The target is a DUF1508 domain-containing protein from Flavobacteriales.

Target sequence: MGKFVISKNTNGEFKYEFLNDNEDVILEKSAYKNKAMCLKVIESIKRNAQDDSKFYRKRTTDNECYFNLKSSNGQILGTSKIFEDKATREYAIQLVKIVSPNAPIENYSKKSIKTALKTVI

Starting minibinder sequence: DPLSEEDKEIARKVARLLSKPGAMRDPKVMKSIRKLEKKVKNPKFKRNVEYILIMHRFLKKGEKPRAEKFRKYYIRQLEKMINQ

Here is the predicted structure of the unmutated complex.
């Protein structure tokens, strides 16, 4: 249904992403010093996502829809992608609520494979 | 924020409409739920009914397992609100 992914960039910084079944990134946060920090934030997301009041609905300066998920002390646990409209944002919020409690956590050290389509010989 | 008896009866009707497998994908069921949503007075309950309608709107053809997970989730939410 969905998953968390932890990855490390070339600068040594860690991030997590929450992905839907189509591998769209729904929620993310970066600039963690180690994997353990990402794991702690993921556990906080699972708890706080059960409370609708923790989803702060926002707009960019270009009036585009997104949200922040916050902890009880106001820390941003993640920022969403930009959504086409309010309805798609609310759909994504419900997915986080429904899916995150049991979502697996996958670790990718690097993604470097670009696979060209094979031509028929 | 317990529901009034009127809102509890609406919640029972929505849960009954959702009780059949496939209800989240059934336009007739959603039409009935939309009519009931207009009668809801409690704001939290009204939002939950609106969420059901939103989740139906974004279900794609062939997403049977996802639709059933949503259906069971919202039945559980309704039961919690009824039994509060």
């Amino acid at each position: 249904m969905g998953k968390f992914v932890i990855s490390k960039n070339t600068n040594g910084e860690f991030k997590y992403e929450f992905l839907n079944d189509n591998e769209d990134v729904i929620l993310e946060k970066s600039a963690y010093k180690n994997k353990a920090m990402c794991l702690k934030v993921i556990e906080s997301i699972k708890r706080n996502a059960q409370d609708d009041s923790k989803f702060y609905r926002k707009r960019t300066t270009d009036n585009e829809c997104y949200f922040n998920l916050k902890s009880s002390n106001g820390q941003i646990l993640g920022t969403s992608k930009i959504f086409e409209d309010k309805a798609t944002r609310e759909y994504a919020i419900q997915l986080v609520k429904i899916v995150s409690p049991n979502a697996p956590i996958e670790n990718y050290s690097k993604k470097s494979i670009k696979t060209a389509l094979k031509t028929v010989i | 924020d317990p529901l009034s008896e009127e809102d509890k009866e609406i919640a029972r009707k929505v849960a009954r409409l959702l009780s059949k497998p496939g209800a989240m994908r059934d336009p007739k069921v959603m039409k009935s739920i939309r009519k009931l949503e207009k009668k809801v007075k409690n704001p939290k309950f009204k939002r939950n009914v609106e969420y059901i309608l939103i989740m139906h709107r974004f279900l794609k053809k062939g997403e049977k397992p996802r639709a059933e997970k949503f259906r069971k989730y919202y039945i559980r939410q309704l039961e919690k609100m009824i039994n509060q």

Every structure and outcome here reflects a computational model's prediction of the interface, and none is a laboratory measurement.

The first step changes binder Tyr51 to Phe, in helix 3, and the variant is predicted to bind more weakly than the starting design. The tyrosine hydrogen-bonds to target Asp52 and Arg57 and rests against target Gln94. With phenylalanine, the model cannot place the binder reliably. Only the hydroxyl has been removed, which suggests that its hydrogen bonds help hold the complex together. The starting design remains the baseline, the best design so far and the one on which each substitution is made.

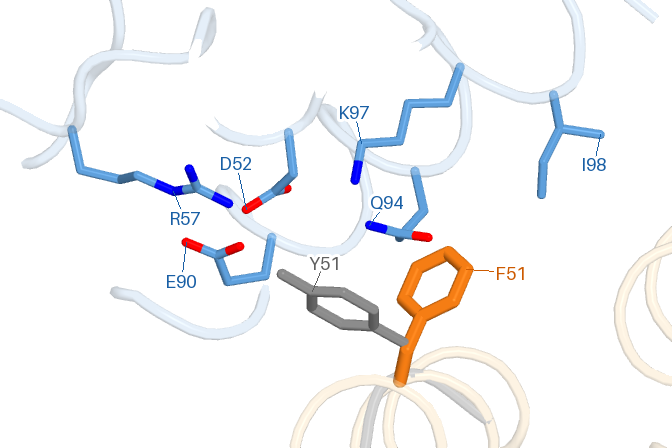
Tyr51 to Phe, overlaid on the baseline pose, with the old side chain in gray, the new one in orange and target residues, including Asp52, Arg57 and Gln94, in blue. Dashes in these pictures mark polar contacts in a single prediction; the discussion ignores those that don't recur across predictions.

Changing binder Tyr74 to Trp, in helix 4, leaves predicted affinity about the same. The tyrosine hydrogen-bonds to target Gln94 and lies against target Ile98, whereas tryptophan only grazes Gln94. Elsewhere, binder Tyr51 gains packing against target Asp52, and binder Met55 against target Ile98, which may offset the loss. The baseline keeps Tyr74.

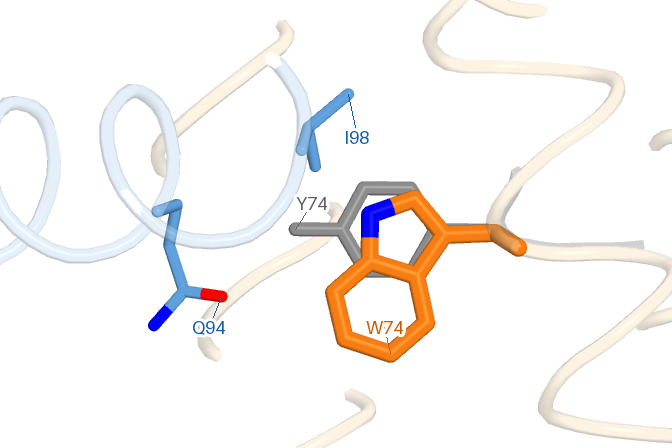
Tyr74 to Trp, with target Gln94 and Ile98.

With Met55 to Tyr, in binder helix 3, the design is less likely to bind, by the model. Methionine fits against target Tyr91 and Gln94, while the tyrosine variant has no dependable binding mode. A rigid ring with a polar tip may be harder to accommodate here than a slim, flexible chain. Met55 stays.

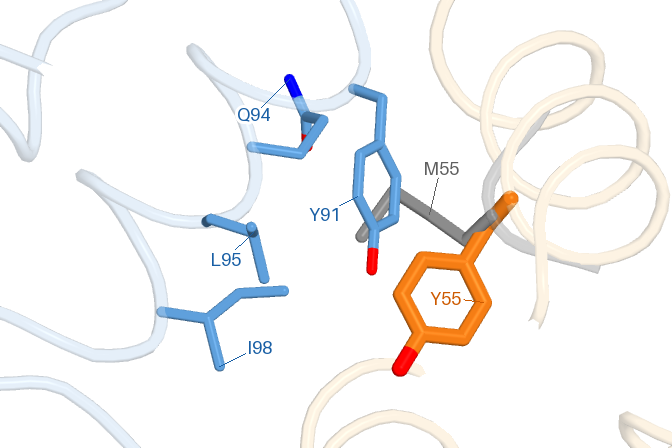
Met55 to Tyr, overlaid on the baseline pose, with target Tyr91, Gln94, Leu95 and Ile98.

The next step takes binder Tyr51 to Val, and the modelled interaction gets weaker. The binder's placement becomes uncertain, so valine's contacts cannot be described. A short, nonpolar side chain cannot reproduce the tyrosine's hydrogen bonds to target Asp52 and Arg57, and it probably offers less surface to target Gln94. The baseline is unchanged.

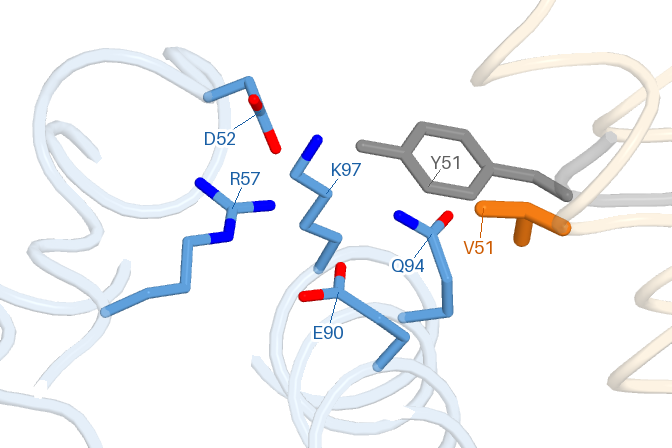
Tyr51 to Val, with target Asp52, Arg57, Glu90, Gln94 and Lys97.

When binder Arg66, in helix 4, changes to Leu, predicted affinity is much higher. Arginine lies against target Met1 and Asp21, forms a salt bridge with Asp21 and hydrogen-bonds to target Tyr91. Leucine gives up those polar interactions, keeps the Met1 contact and reaches target Leu95. Elsewhere, binder Tyr51 and Ile54 both settle against target Glu90, while Glu63, in a binder loop, comes near the similarly charged target Asp21.

The site seems to prefer a compact hydrophobic group. Partly burying a charge means stripping water from it, a cost that a salt bridge does not always repay. Leu66 is carried forward into the baseline.

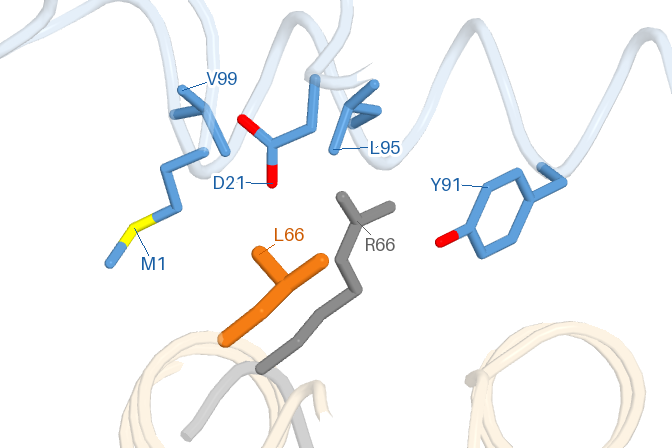
Arg66 to Leu, with target Met1, Asp21, Tyr91, Leu95 and Val99.

On this baseline, changing binder Tyr51 to His lowers predicted affinity. Tyrosine hydrogen-bonds to target Asp52 and Arg57 while leaning on target Glu90 and Gln94. Histidine still lies against Gln94, but its hydrogen bonds go to Glu90 and Gln94. The shorter ring apparently cannot span the distance to Asp52 and Arg57, and its new partners seem not to make up for them. Tyr51 is retained.

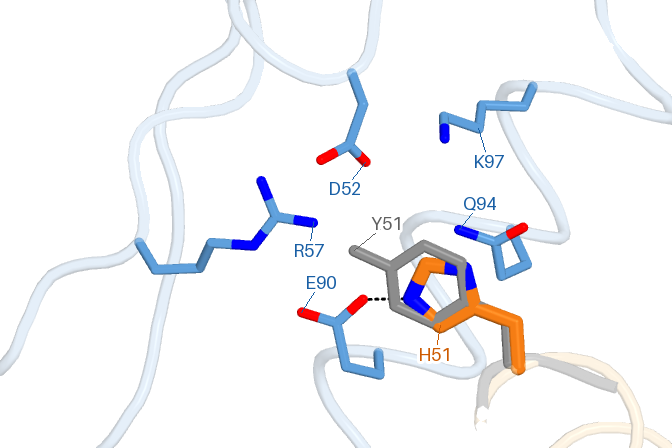
Tyr51 to His, with target Asp52, Arg57, Glu90 and Gln94.

A binder carrying Leu66 to Phe is predicted to bind much more weakly. Phenylalanine keeps leucine's contacts with target Met1 and Leu95 and adds target Asp21 and Val99, while binder Ile54 loses its contact with target Glu90. Touching more of the target is no guarantee of a better fit: the larger ring may crowd the site, and it brings nonpolar surface up against a charged aspartate. The baseline keeps Leu66.

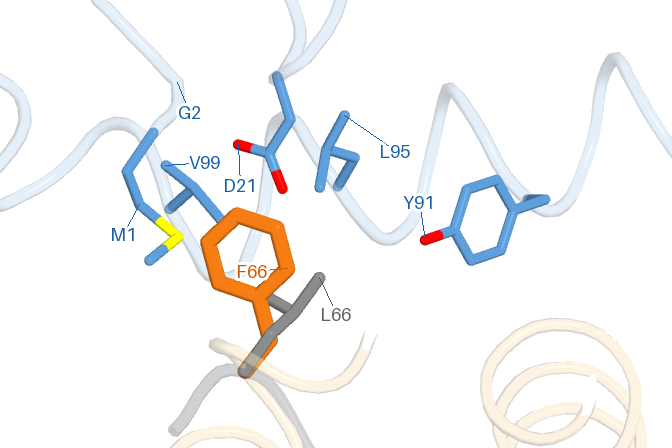
Leu66 to Phe, with target Met1, Asp21, Tyr91, Leu95 and Val99.

The substitution of binder Tyr51 to Asp weakens the modelled interaction. Aspartate touches and hydrogen-bonds to target Gln94, but it lacks the tyrosine's bonds to target Asp52 and Arg57 and puts a negative charge beside target Glu90. Binder Arg47 also ends up near target Arg57, another pairing of like charges. Packing is lost between binder Ile54 and target Glu90, and between binder Phe70 and target Leu95. Repulsion probably adds to the cost of the missing hydrogen bonds, and the substitution is dropped.

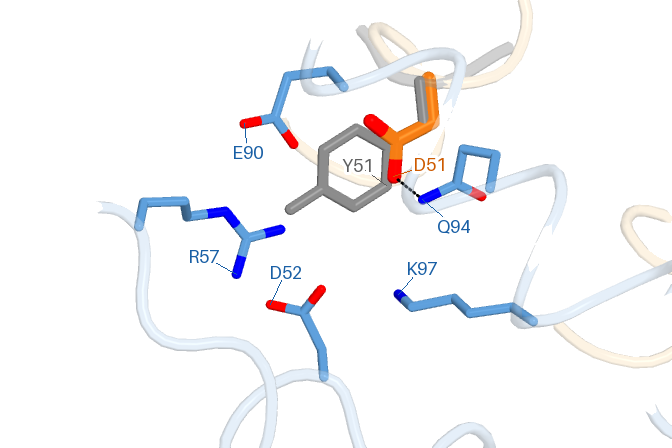
Tyr51 to Asp, with target Asp52, Arg57, Glu90 and Gln94.

In binder helix 3, Phe58 to Ile makes the design less likely to bind, by the model. Both side chains sit against target Ala87, Thr88 and Tyr91, so the local partners do not explain the difference. Further away, binder Glu63 gains a hydrogen bond to target Tyr91, but binder Tyr51 comes off target Glu90 and binder Phe70 off target Leu95. Isoleucine branches close to the backbone, and that shape may alter how the helix sits. Phe58 stays.

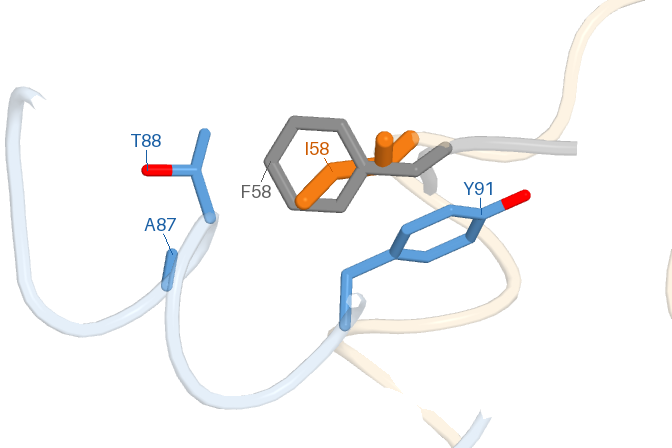
Phe58 to Ile, with target Ala87, Thr88 and Tyr91.

The next step changes binder Tyr73 to Arg, in helix 4, and predicted affinity is far lower. The tyrosine lies against target Ile98, and with arginine the model finds no convincing arrangement of the two proteins. A broad aromatic face is plausibly a better cover for isoleucine than a flexible, charged chain. The baseline keeps Tyr73.

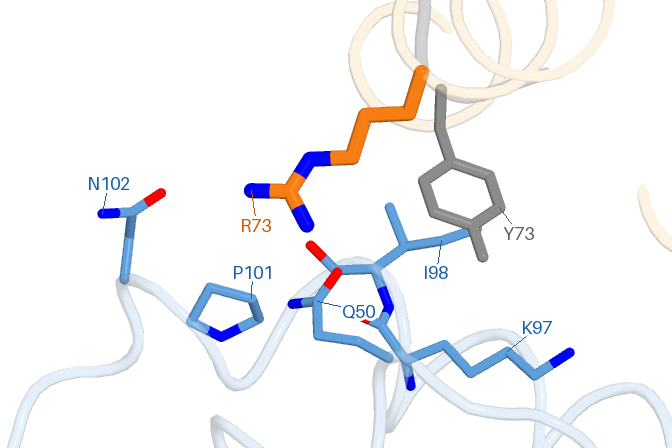
Tyr73 to Arg, overlaid on the baseline pose, with target Gln50, Lys97, Ile98 and Asn102.

With Phe70 to Asn, also in binder helix 4, the modelled interaction gets much weaker. Phenylalanine contacts target Tyr91, Leu95 and Ile98, a largely hydrophobic strip along one face of a target helix. The asparagine variant cannot be positioned with any certainty. Its amide would probably give up water here without finding good hydrogen-bond partners in return. The substitution is not kept.

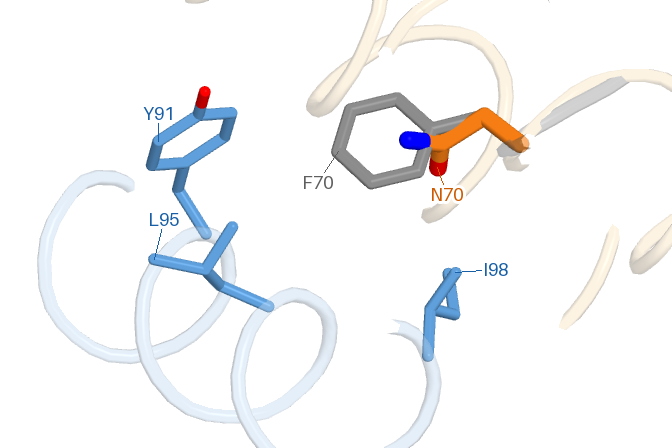
Phe70 to Asn, overlaid on the baseline pose, with target Tyr91, Leu95 and Ile98.

Taking binder Phe58 to Tyr gives a design predicted to bind about as tightly as the baseline. The new ring meets target Ala87, Thr88 and Tyr91 as the old one does, although binder Tyr51 loses its packing against target Glu90. The added hydroxyl makes no hydrogen bond to the target and seems to be merely tolerated. Phe58 remains in the baseline.

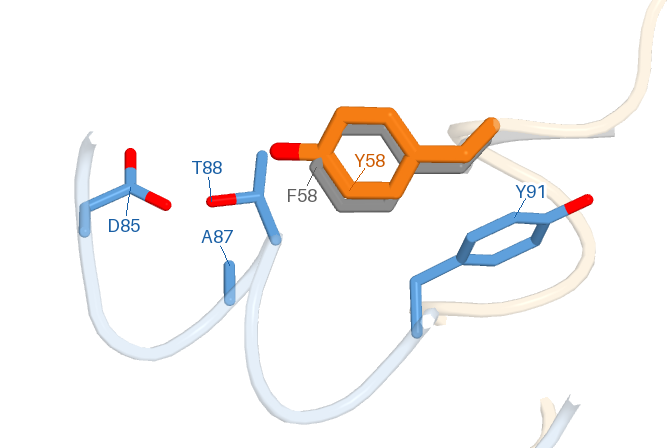
Phe58 to Tyr, with target Asp85, Ala87, Thr88 and Tyr91.

Changing binder Phe70 to Arg makes binding far less likely, by the model. In place of the phenylalanine's fit against target Tyr91, Leu95 and Ile98, there is no well-defined complex to inspect. Arginine and asparagine differ greatly in length yet fare alike, which points to polarity as their shared problem on this nonpolar surface. The baseline is unchanged.

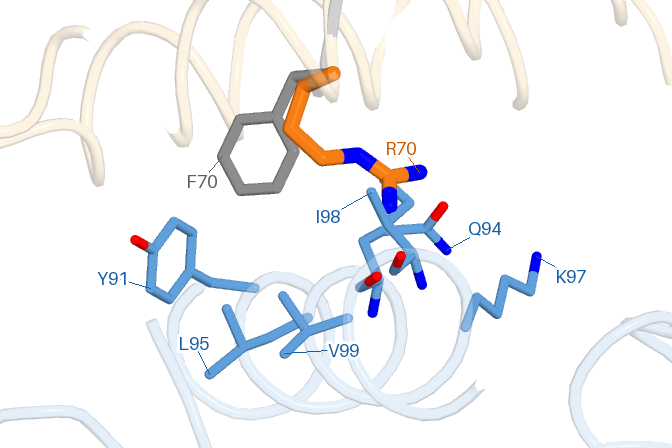
Phe70 to Arg, overlaid on the baseline pose, with target Tyr91, Gln94, Leu95 and Ile98.

After Ile54 to Val, in binder helix 3, predicted affinity is lower. Isoleucine touches both Glu90 and Tyr91 on the target, while valine reaches only Tyr91. The two side chains are chemically alike, so isoleucine's extra carbon probably matters by filling space against the target helix. Ile54 is retained.

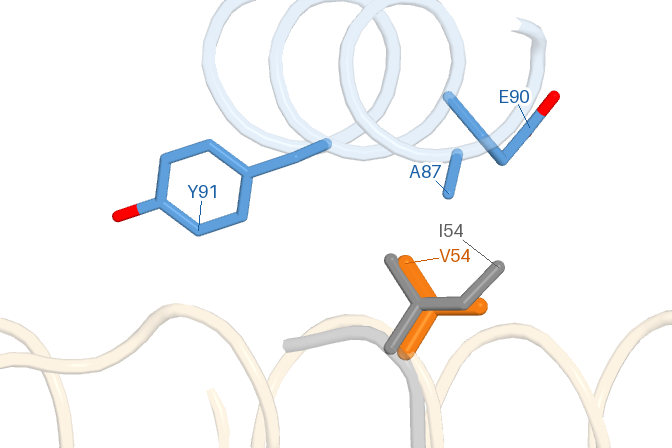
Ile54 to Val, with target Ala87, Glu90 and Tyr91.

A step from binder Tyr74 to Phe sharply weakens the modelled interaction. Tyrosine hydrogen-bonds to target Gln94 and rests on target Ile98, and without its hydroxyl the model is unsure where the binder belongs. That suggests the hydroxyl is important for a ring of this size. Tryptophan is tolerated in the starting design without that hydrogen bond, however, so a larger ring and adjustments elsewhere may be able to compensate. Tyr74 stays.

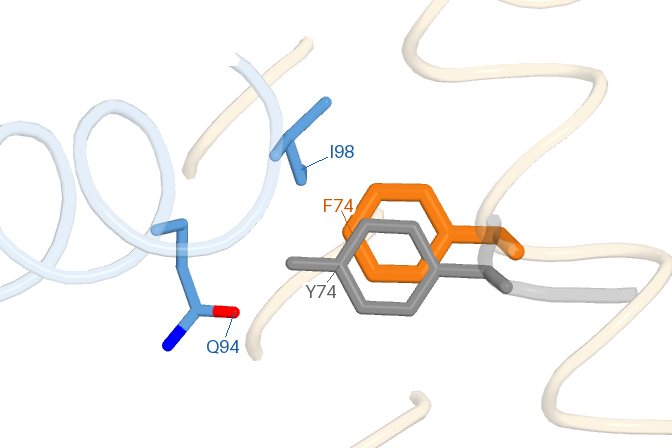
Tyr74 to Phe, with target Gln94 and Ile98.

When binder Phe58 changes to Met, predicted affinity is roughly unchanged. Methionine keeps the contacts with target Thr88 and Tyr91 but misses Ala87. Binder Ile54 also loses its contact with target Tyr91, as does binder Phe70 with target Leu95, at no evident cost. Position 58 therefore seems not to need a ring, and phenylalanine, tyrosine and methionine may all suit it because they lack isoleucine's branch near the backbone. The baseline keeps Phe58.

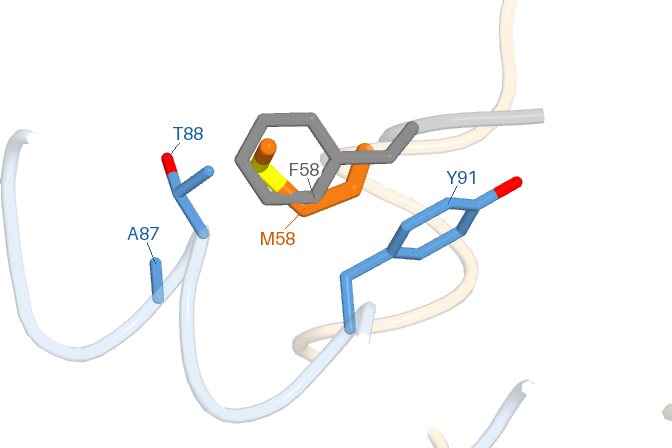
Phe58 to Met, with target Ala87, Thr88 and Tyr91.

With Pro65 to Met, near the start of binder helix 4, the design is predicted to bind more tightly. Either residue only brushes target Met1, so the contacts do not account for the gain. Replacing proline may relax the local backbone, or the longer side chain may offer some loose hydrophobic cover. Met65 joins Leu66 in the baseline.

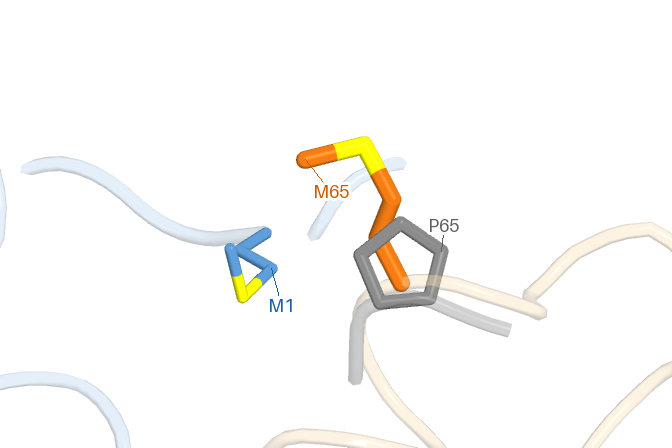
Pro65 to Met, with target Met1.

Further along binder helix 4, Lys80 to Asn has little effect on the modelled interaction. Neither side chain makes a lasting contact with the target, which probably explains why the change in charge and length matters so little. Lys80 is retained.

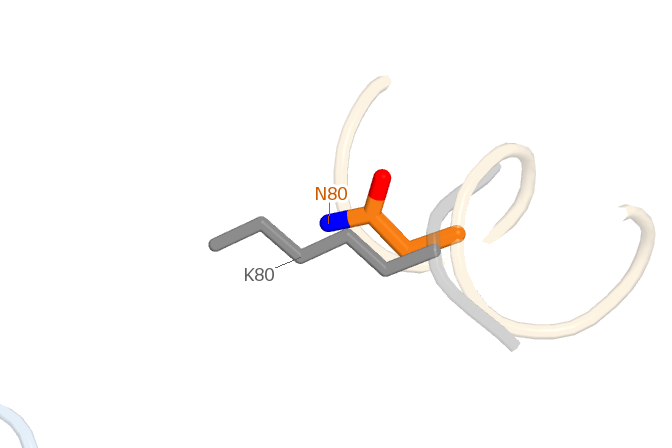
Lys80 to Asn, with no target residue near enough to be drawn.

The next step takes binder Phe70 to Ala, and the modelled interaction gets much stronger. Phenylalanine lies against target Tyr91, Leu95 and Ile98, whereas alanine only skims Ile98. Around it, binder Tyr51 gains packing against target Asp52 and recovers the hydrogen bond to target Arg57 seen in earlier designs. Binder Met55 trades its contact with target Gln94 for one with Ile98.

One reading is that the bulky ring keeps its neighbours from seating fully. Alanine, which also favors helices, would make room without bringing the polar groups of asparagine or arginine to a hydrophobic surface. Ala70 is carried forward.

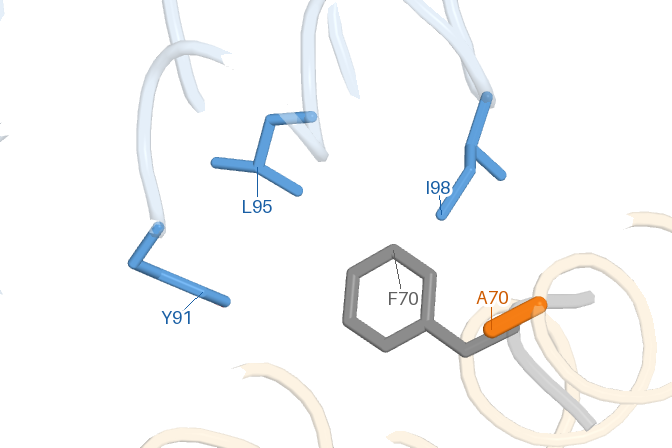
Phe70 to Ala, with target Tyr91, Leu95 and Ile98.

The best design overall combines Arg66 to Leu, Pro65 to Met and Phe70 to Ala. It is predicted to bind far more tightly than the starting design, and the model is confident in its interface.

Final minibinder sequence: DPLSEEDKEIARKVARLLSKPGAMRDPKVMKSIRKLEKKVKNPKFKRNVEYILIMHRFLKKGEKMLAEKARKYYIRQLEKMINQ

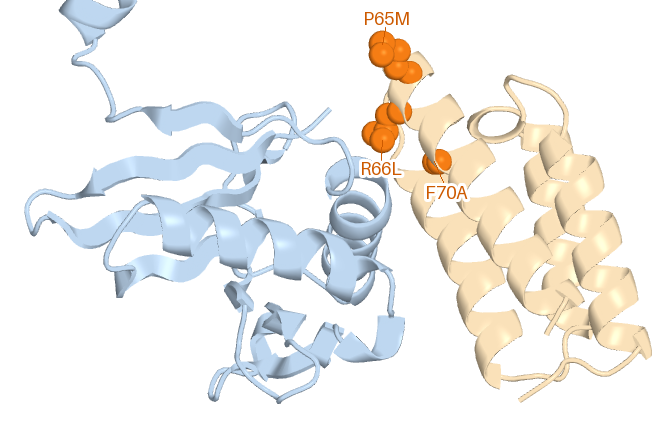
The whole final complex, with the target in pale blue, the binder in pale orange and the side chains that differ from the start as orange spheres.

Against this target, the predictions favor a binder that covers the helical face bearing target Tyr91, Leu95 and Ile98 with nonpolar side chains of well-matched size, supported by tyrosine hydrogen bonds. In binder helix 3, position 51 does best as tyrosine, which has both the reach and the hydroxyl to engage target Asp52 and Arg57. Isoleucine is preferred at 54, against target Glu90 and Tyr91, and flexible methionine at 55, against target Tyr91 and Ile98. Position 58 accepts phenylalanine, tyrosine or methionine beside target Thr88 and Tyr91.

In binder helix 4, the predictions favor a medium-sized aliphatic residue, leucine, at 66, where it meets target Met1 and Leu95. Methionine is preferred to proline at 65, and in the final design both it and binder Lys69 rest against target Met1. Position 70 does best when small and nonpolar. Binder Tyr73 supplies an aromatic face for target Lys97 and Ile98, and binder Tyr74 covers Ile98 while hydrogen-bonding to target Gln94, with tryptophan a comparable alternative at 74 in the starting design.

The predictions disfavor arginine at binder positions 66, 70 and 73, a polar amide at 70, and bulky rings at 55, 66 and 70. They also weigh against removing the hydroxyl from Tyr51 or Tyr74, shortening the side chain at 51 or 54, and putting isoleucine at 58. At 66 and 70 in particular, they favor a smaller nonpolar side chain over a larger one that touches more of the target.